Shaping a minibinder against a Rieske (2Fe-2S) protein

The binder covers a largely hydrophobic surface of a Rieske (2Fe-2S) protein from Gammaproteobacteria. Loops and a short helix present aromatic and aliphatic side chains there, along with a methionine, histidines and lysines.

Target sequence: MKVQAARVDDIAEGTSKCVKLDGLRILLVKEKGEIFALENKCPHFGLSMEKGPISNGNITCPWHGSSFDVKTGANVDWVNSVAGIALPRWSQKLVAMGKEPQAVRTFPVTVENGSVFVNTA

Starting binder, 64 residues: GPPLSEEDEEAIALAYAHNYYIARRNGASPEIVERARRYFERFVRYYRRRNPRLVERVLRIVEQ

In silico complex, binder last:
């Protein structure tokens, strides 16, 4: 089902906006003029990625530095920091607490007359 | 494997403490909170006599 989520102009280039739709927290990302929708739930701890930086088509979770392709949700890098402190690469699996890399759920987006619609079904 | 350097020991200790603190404070699922607790408690059990100052420090982080 298509649900109106936001206005295109409410989202600045290279930023994100969190909205709640049908009980889901959805992060709308504007990258190179396109709008993408991801579940606002990092697959590591399940926490919000809302304040994560967006660069080169990727969003980086602010909690442990996992990054994901904004178009596909595919994991790009996994758990590399905590509390702003970079971790040695050998420690990744320990800090991830045995959780393996996972993708973020994404949703189809349509833009009509300056309004963003998200298909949450 | 070989003993961790002092710097690596500190980094891992802080990571475990912050993971447990973050999970509890930010609404992670009960499964994630319990997993973070187990990793942290295993660290404390191993290091209590080996590096008591580090253990004391990370207990304060978890309890803040």
């Amino acid at each position: 089902m298509k649900v109106q989520a936001a206005r295109v102009d409410d989202i600045a280039e290279g930023t994100s906006k969190c909205v709640k739709l049908d009980g889901l927290r959805i992060l709308l990302v504007k990258e190179k003029g396109e709008i993408f929708a991801l579940e606002n739930k990092c697959p590591h701890f399940g926490l919000s990625m809302e304040k994560g930086p967006i660069s080169n088509g990727n969003i980086t979770c602010p909690w442990h530095g996992s990054s994901f392709d904004v178009k596909t949700g595919a994991n790009v890098d996994w758990v590399n920091s905590v509390a702003g402190i970079a971790l040695p690469r050998w420690s990744q699996k320990l800090v991830a607490m045995g959780k393996e890399p996972q993708a973020v759920r994404t949703f189809p987006v349509t833009v009509e007359n300056g309004s963003v619609f998200v298909n949450t079904a | 494997g070989p003993p961790l350097s002092e710097e690596d020991e500190e980094a891992i200790a802080l990571a475990y403490a912050h993971n447990y603190y973050i999970a509890r404070r930010n609404g992670a699922s009960p499964e994630i909170v319990e997993r973070a607790r187990r990793y942290f408690e295993r660290f404390v059990r191993y290091y209590r006599r080996r590096n008591p100052r580090l253990v004391e420090r990370v207990l304060r982080i978890v309890e803040q």

The binder's first helix runs from target W90, L94 and V95 toward the loop residues F45, L47, W63 and H64. Its second helix meets target F45, M97 and K99. All structures and outcomes here come from computation, not from experiment. Each variant is built on the running best, initially the starting binder, and every change is made in the binder.

1. The first variant combines I12V and I32L. Binder I12 only grazes target W90, S91 and V95, while I32 rests against target F45 and K99. This variant should bind far less tightly than the running best. No reliable bound arrangement emerges, so the loss cannot be traced to particular contacts or to either change.

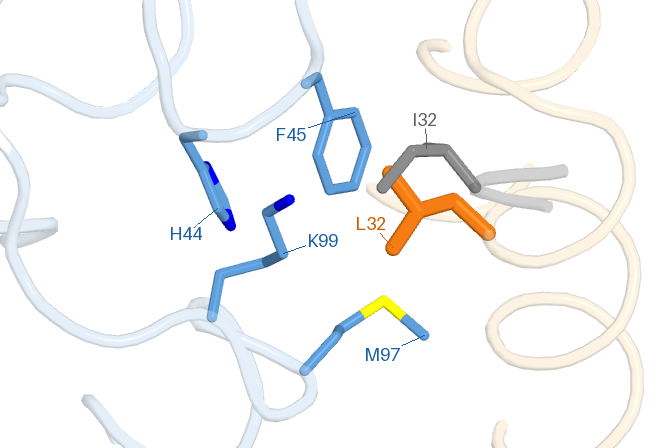
I32L beside target H44, F45, M97 and K99, with the old side chain gray, the new one orange and target residues blue. These views use one predicted model apiece and draw its polar contacts as dashes; the text counts only contacts that most of the models share.

2. I32F alone puts an aromatic ring where isoleucine meets target F45 and K99. If it is introduced, binding is predicted to weaken greatly. The binder has no dependable placement, perhaps because a rigid ring is too large for the space between these residues.

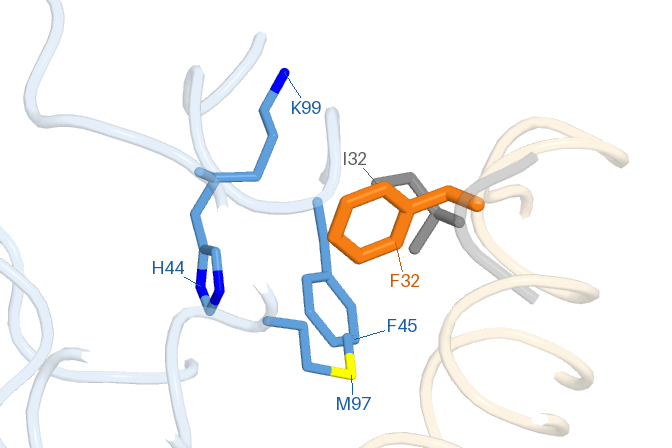
I32F with target H44, F45, M97 and K99.

3. I32Y offers the same target residues, F45 and K99, a ring bearing a hydroxyl. As modelled, the variant binds far less tightly than the running best. Its contacts are again uncertain, but the similar result with phenylalanine points to the ring's bulk more than to the hydroxyl.

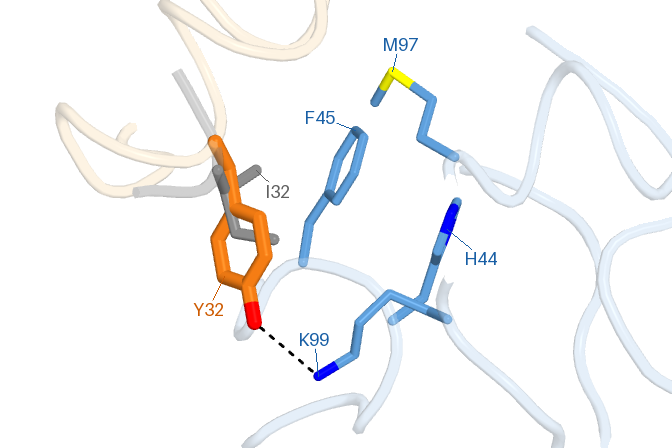
I32Y with target H44, F45, M97 and K99.

4. N19W, A28V and R35I come together. Binder N19 touches target F45 and hydrogen-bonds to H64 and the V95 backbone. Binder A28 brushes target F45 and L47, while R35 lies against target M97 and hydrogen-bonds to its backbone. For this variant, the computed interface binds much worse. No clear complex emerges; losing the asparagine's hydrogen bonds is a plausible cause, though the changes are not separated.

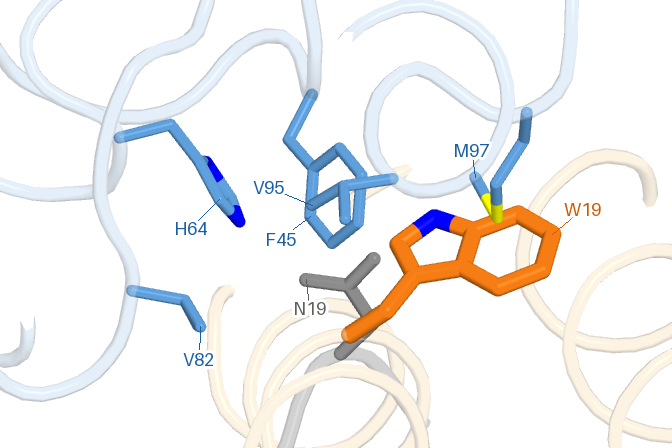
N19W, laid onto the earlier design's pose, with target F45, H64, V82, V95 and M97.

5. R35E reverses the charge of the second-helix residue that contacts target M97 and its backbone. The change is expected to strengthen the complex, and the variant becomes the running best. E35 still touches M97 and forms a salt bridge with target K99, although the backbone hydrogen bond goes, as does the contact of binder I22 with target F45. An acid probably suits the nearby lysine better than another positive charge does.

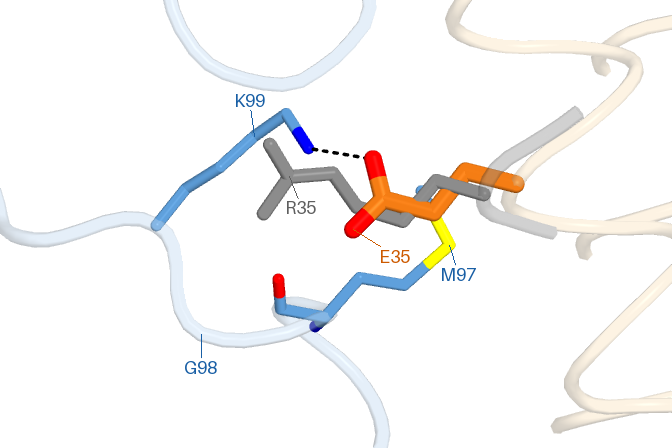
R35E with target M97, G98 and K99.

6. Next come D8A, A15I and E31D. Binder D8 touches target W90, A15 touches target V95, and E31 has no lasting partner. The variant should bind more tightly than the running best, and all three changes are carried forward. I15 reaches target L87, L94 and V95, A8 stays against W90, and D31 remains unengaged. Binder A11 shifts from target P88 to W90, which binder L4 leaves, and N19 gains target M97. Better filling of the hydrophobic patch by I15 is a reasonable explanation, but no variant isolates that change.

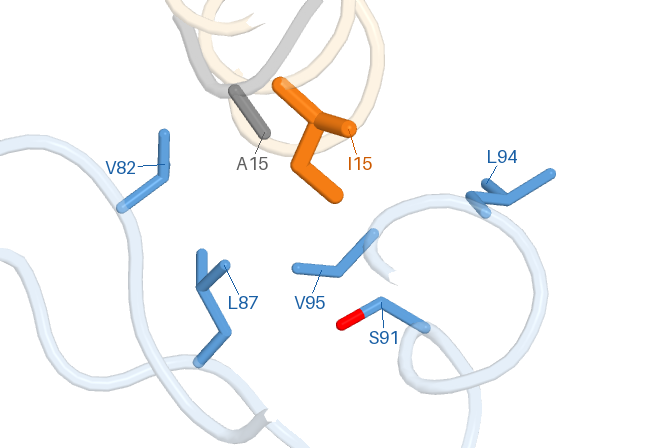
A15I with target V82, L87, S91, L94 and V95.

7. N19Y, N26Y, I32M and A36W alter both helices. Binder N19 hydrogen-bonds to target H64 and V95, N26 meets target L47 and W63, I32 meets target F45 and K99, and A36 sits against target M97. If these changes are introduced, predicted binding falls sharply. The complex cannot be modelled reliably, and three new aromatic side chains may simply crowd the interface.

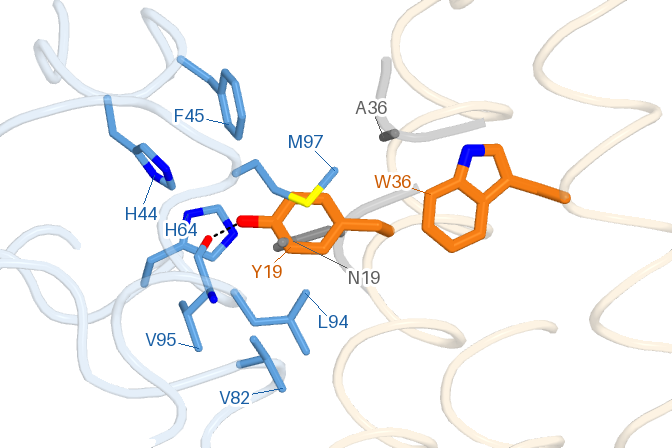
N19Y and A36W with target residues including F45, H64, V95 and M97.

8. I12A, L14A, I22V and A23H all lie in the first helix. In the running best, I12 contacts target W90 and L94, L14 skims target V82 and I85, I22 contacts target W63, and A23 contacts target F45. In the prediction, this variant binds far less tightly. It finds no settled position, which could reflect lost hydrophobic surface, a histidine crowding F45, or both.

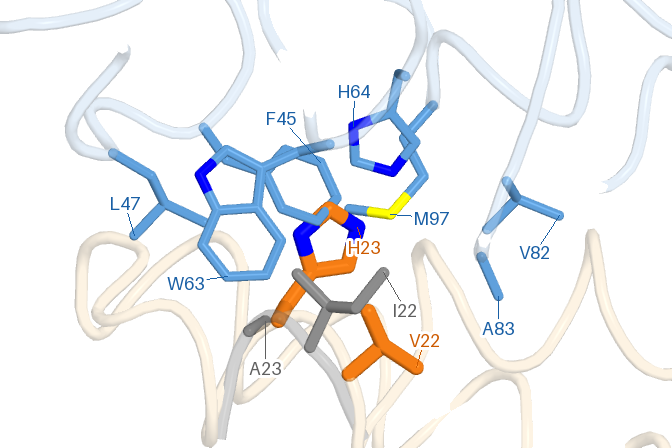
I22V and A23H, laid onto the earlier design's pose, near target F45, L47, W63 and H64.

9. This variant carries N19L, A23M, G27Y and E35D. Binder N19 and A23 both adjoin target F45, G27 in the connecting loop grazes target L47, and E35 touches target M97 and pairs with K99. For this combination, the modelled interface binds much worse, and its new contacts are unresolved. Leucine is close to asparagine in size but cannot make its side-chain hydrogen bonds; the added bulk at positions 23 and 27 may matter too.

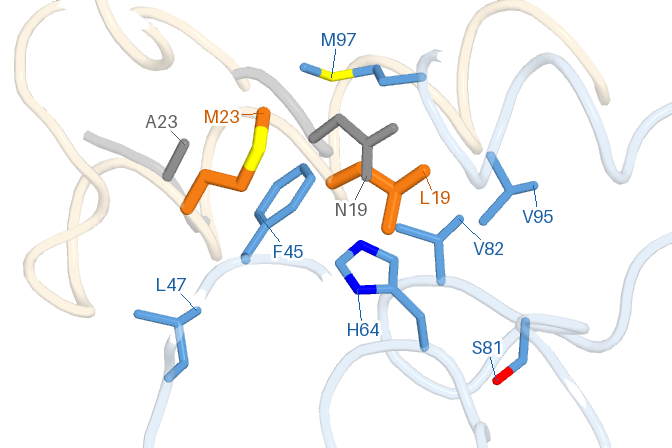
N19L and A23M, laid onto the earlier design's pose, near target F45, L47, H64, V95 and M97.

10. N19T and A28V replace the hydrogen-bond partner of target H64 and V95 and the loop alanine that brushes target F45 and L47. The pair is expected to weaken the complex greatly, and no trustworthy structure results. Threonine is polar but shorter than asparagine, so it may not span both partners. A28V could also be responsible.

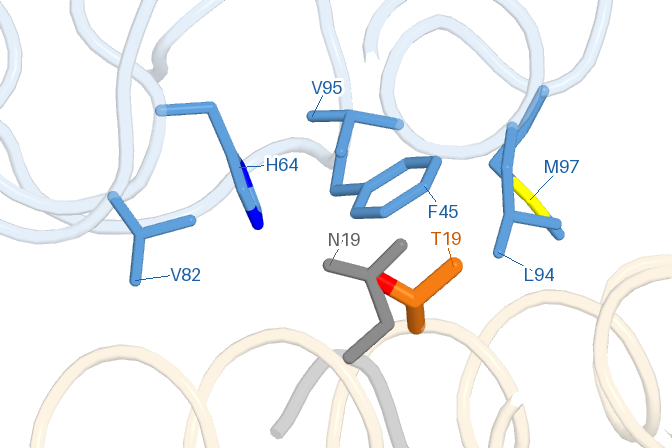
N19T with target F45, H64, V82, L94, V95 and M97.

11. L14I, I15V, A23L and E35Q follow. Binder L14 lies at the edge of target V82 and I85, I15 covers target L87, L94 and V95, A23 faces target F45, and E35 pairs with target K99. The variant should bind far less tightly than the running best. With its placement uncertain, thinner packing at 15, crowding at 23 and the lost charge at 35 all remain possible causes.

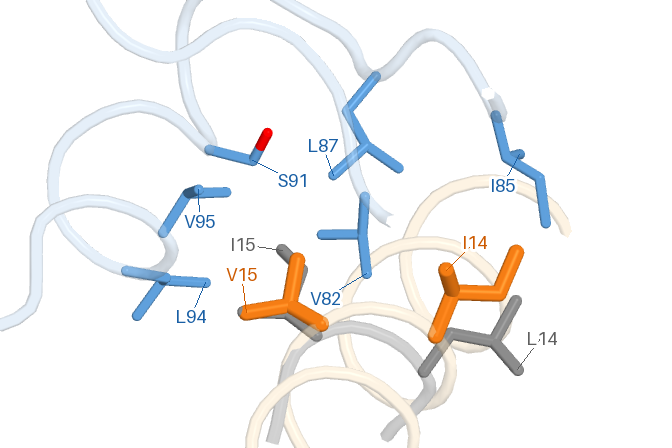
I15V and L14I with target V82, I85, L87, S91, L94 and V95.

12. L14D and I15N put polar groups by the target's aliphatic patch, while E35P and Y39N replace residues that lean on target M97. If they are introduced, binding is predicted to weaken severely. No convincing complex forms in the model. Burying polar groups against hydrocarbon is costly and proline can disrupt a helix, so several changes may contribute.

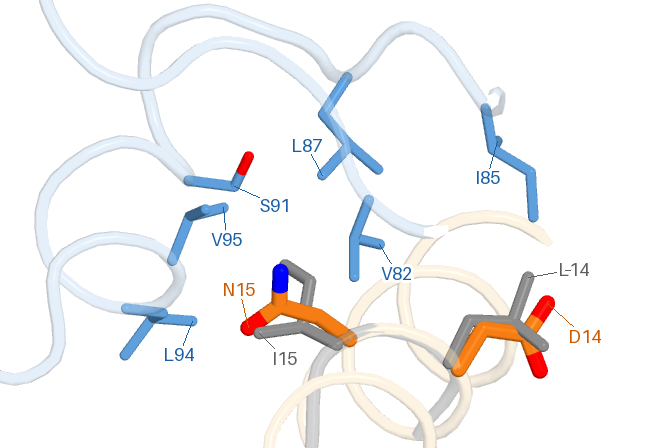
I15N and L14D, laid onto the earlier design's pose, near target V82, I85, L87, L94 and V95.

13. I15P alone replaces the isoleucine that contacts target L87, L94 and V95. As computed, the variant binds far less tightly than the running best and has no well-defined bound position. Proline lacks the backbone amide hydrogen that a helix uses, so it probably distorts the first helix where it meets the target.

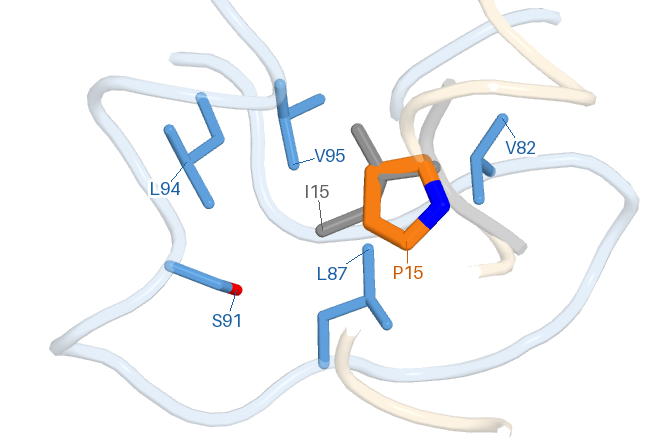
I15P, laid onto the earlier design's pose, with target V82, L87, S91, L94 and V95.

14. I15L presents an isomer of isoleucine to the same target L87, L94 and V95. For this variant, the predicted interface binds much worse. There are no dependable contacts to explain why. Since size and hydrophobicity hardly differ, and alanine is accommodated here in earlier designs, leucine's branch farther from the backbone may fit poorly.

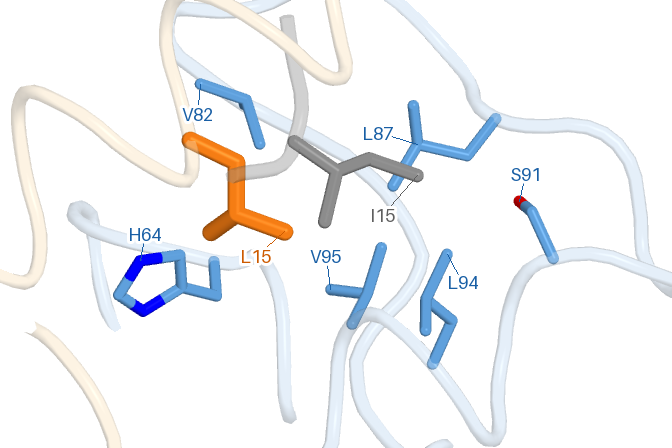
I15L with target H64, V82, L87, S91, L94 and V95.

15. A11I, N26H, S29D and I32V are made together. Binder A11 touches target W90, N26 touches target L47 and W63, S29 has no regular contact, and I32 touches target F45 and K99. The set is expected to strengthen the complex and joins the running best. I11 spans target P88 and W90, H26 keeps W63, and V32 keeps F45. D29 forms a salt bridge with target K41 and a backbone-to-backbone hydrogen bond with F45. Binder I22 regains F45 and A28 settles against F45 and L47, while E35 loses its bridge to K99. A better anchored loop and fuller cover near W90 may explain the gain, but the credit belongs to the group.

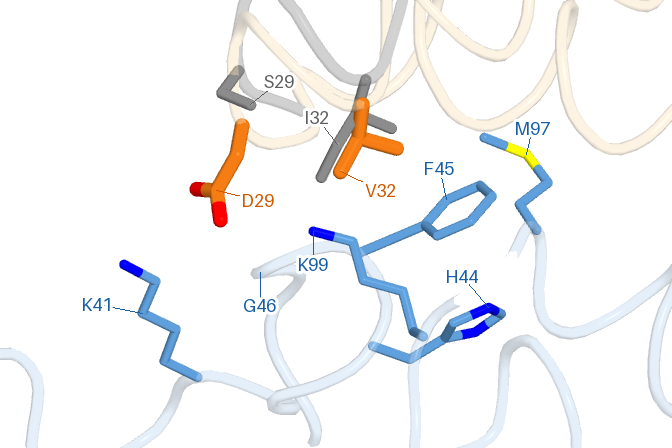
I32V and S29D with target K41, H44, F45, G46, M97 and K99.

16. E34R and Y39I alter the second helix, where E34 makes no persistent target contact and Y39 rests on target M97. The variant should bind more tightly than the running best, and both changes are kept. R34 also lacks a steady partner and I39 only brushes M97, so the contacts do not explain the improvement.

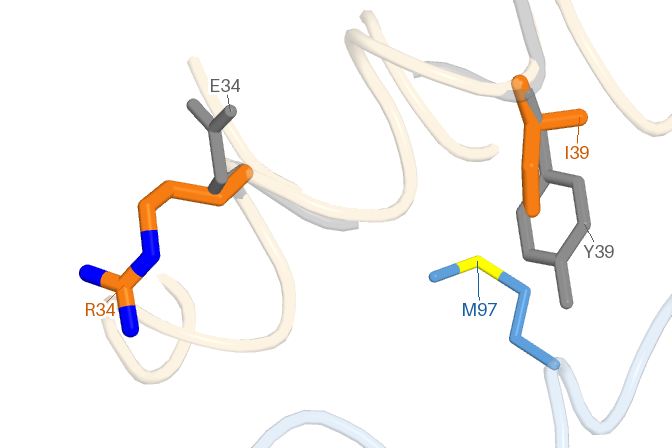
Y39I and E34R with target M97.

17. V32I restores the original isoleucine where valine touches target F45. If it is introduced, binding is predicted to stay about the same, so the running best keeps V32. I32 reaches target K99 as well as F45, but a salt bridge that binder D31 makes with K99 in the running best disappears. The gain and loss may cancel.

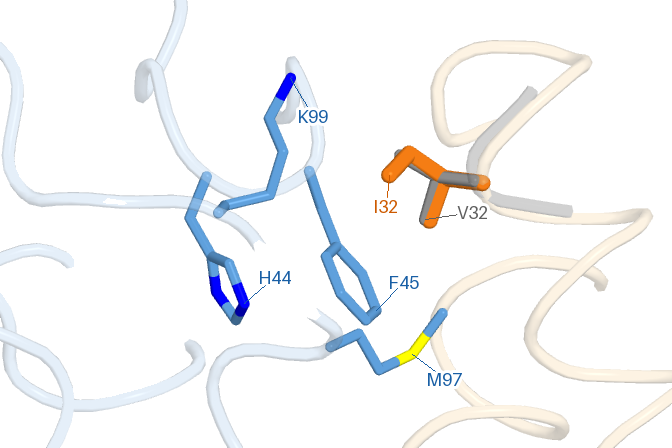
V32I with target H44, F45, M97 and K99.

The best design overall is variant 16, which carries D8A, A11I, A15I, N26H, S29D, E31D, I32V, E34R, R35E and Y39I. Its interface is modelled with confidence, and it is predicted to bind far better than the starting binder.

Final sequence: GPPLSEEAEEIIALIYAHNYYIARRHGADPDVVREARRIFERFVRYYRRRNPRLVERVLRIVEQ

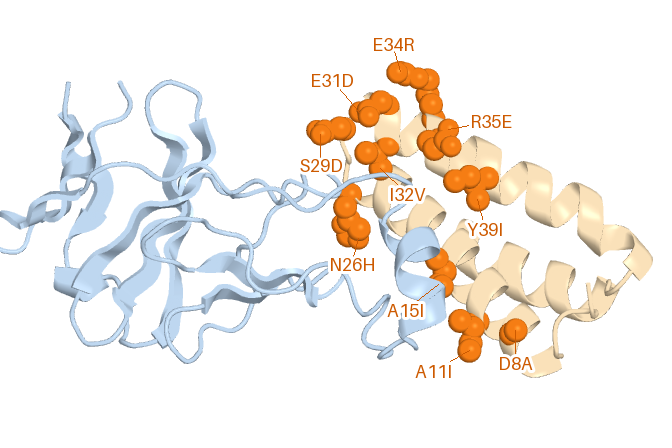
The whole final complex, with the target pale blue, the binder pale orange and side chains that differ from the start as orange spheres.

The predictions favor a hydrophobic face on the binder's first helix, with A8, I11 and I12 around target W90 and isoleucine at 15 against target L87, L94 and V95. They favor keeping asparagine at 19, which hydrogen-bonds to target H64 and the V95 backbone. Farther along, binder I22 and H26 cover target W63, while compact A23, A28 and a β-branched valine or isoleucine at 32 surround target F45. Binder E35 and A36 lie against target M97. Acids appear to suit the lysines, with binder D29 pairing with target K41, and D31 or E35 with target K99.

The clearest things to avoid are aromatic rings at binder position 32 and leucine or proline at 15, each predicted to be very costly by itself. Replacing N19 or enlarging A23, A28 or A36 also accompanies large predicted losses, although always alongside other changes, so those cautions are less certain.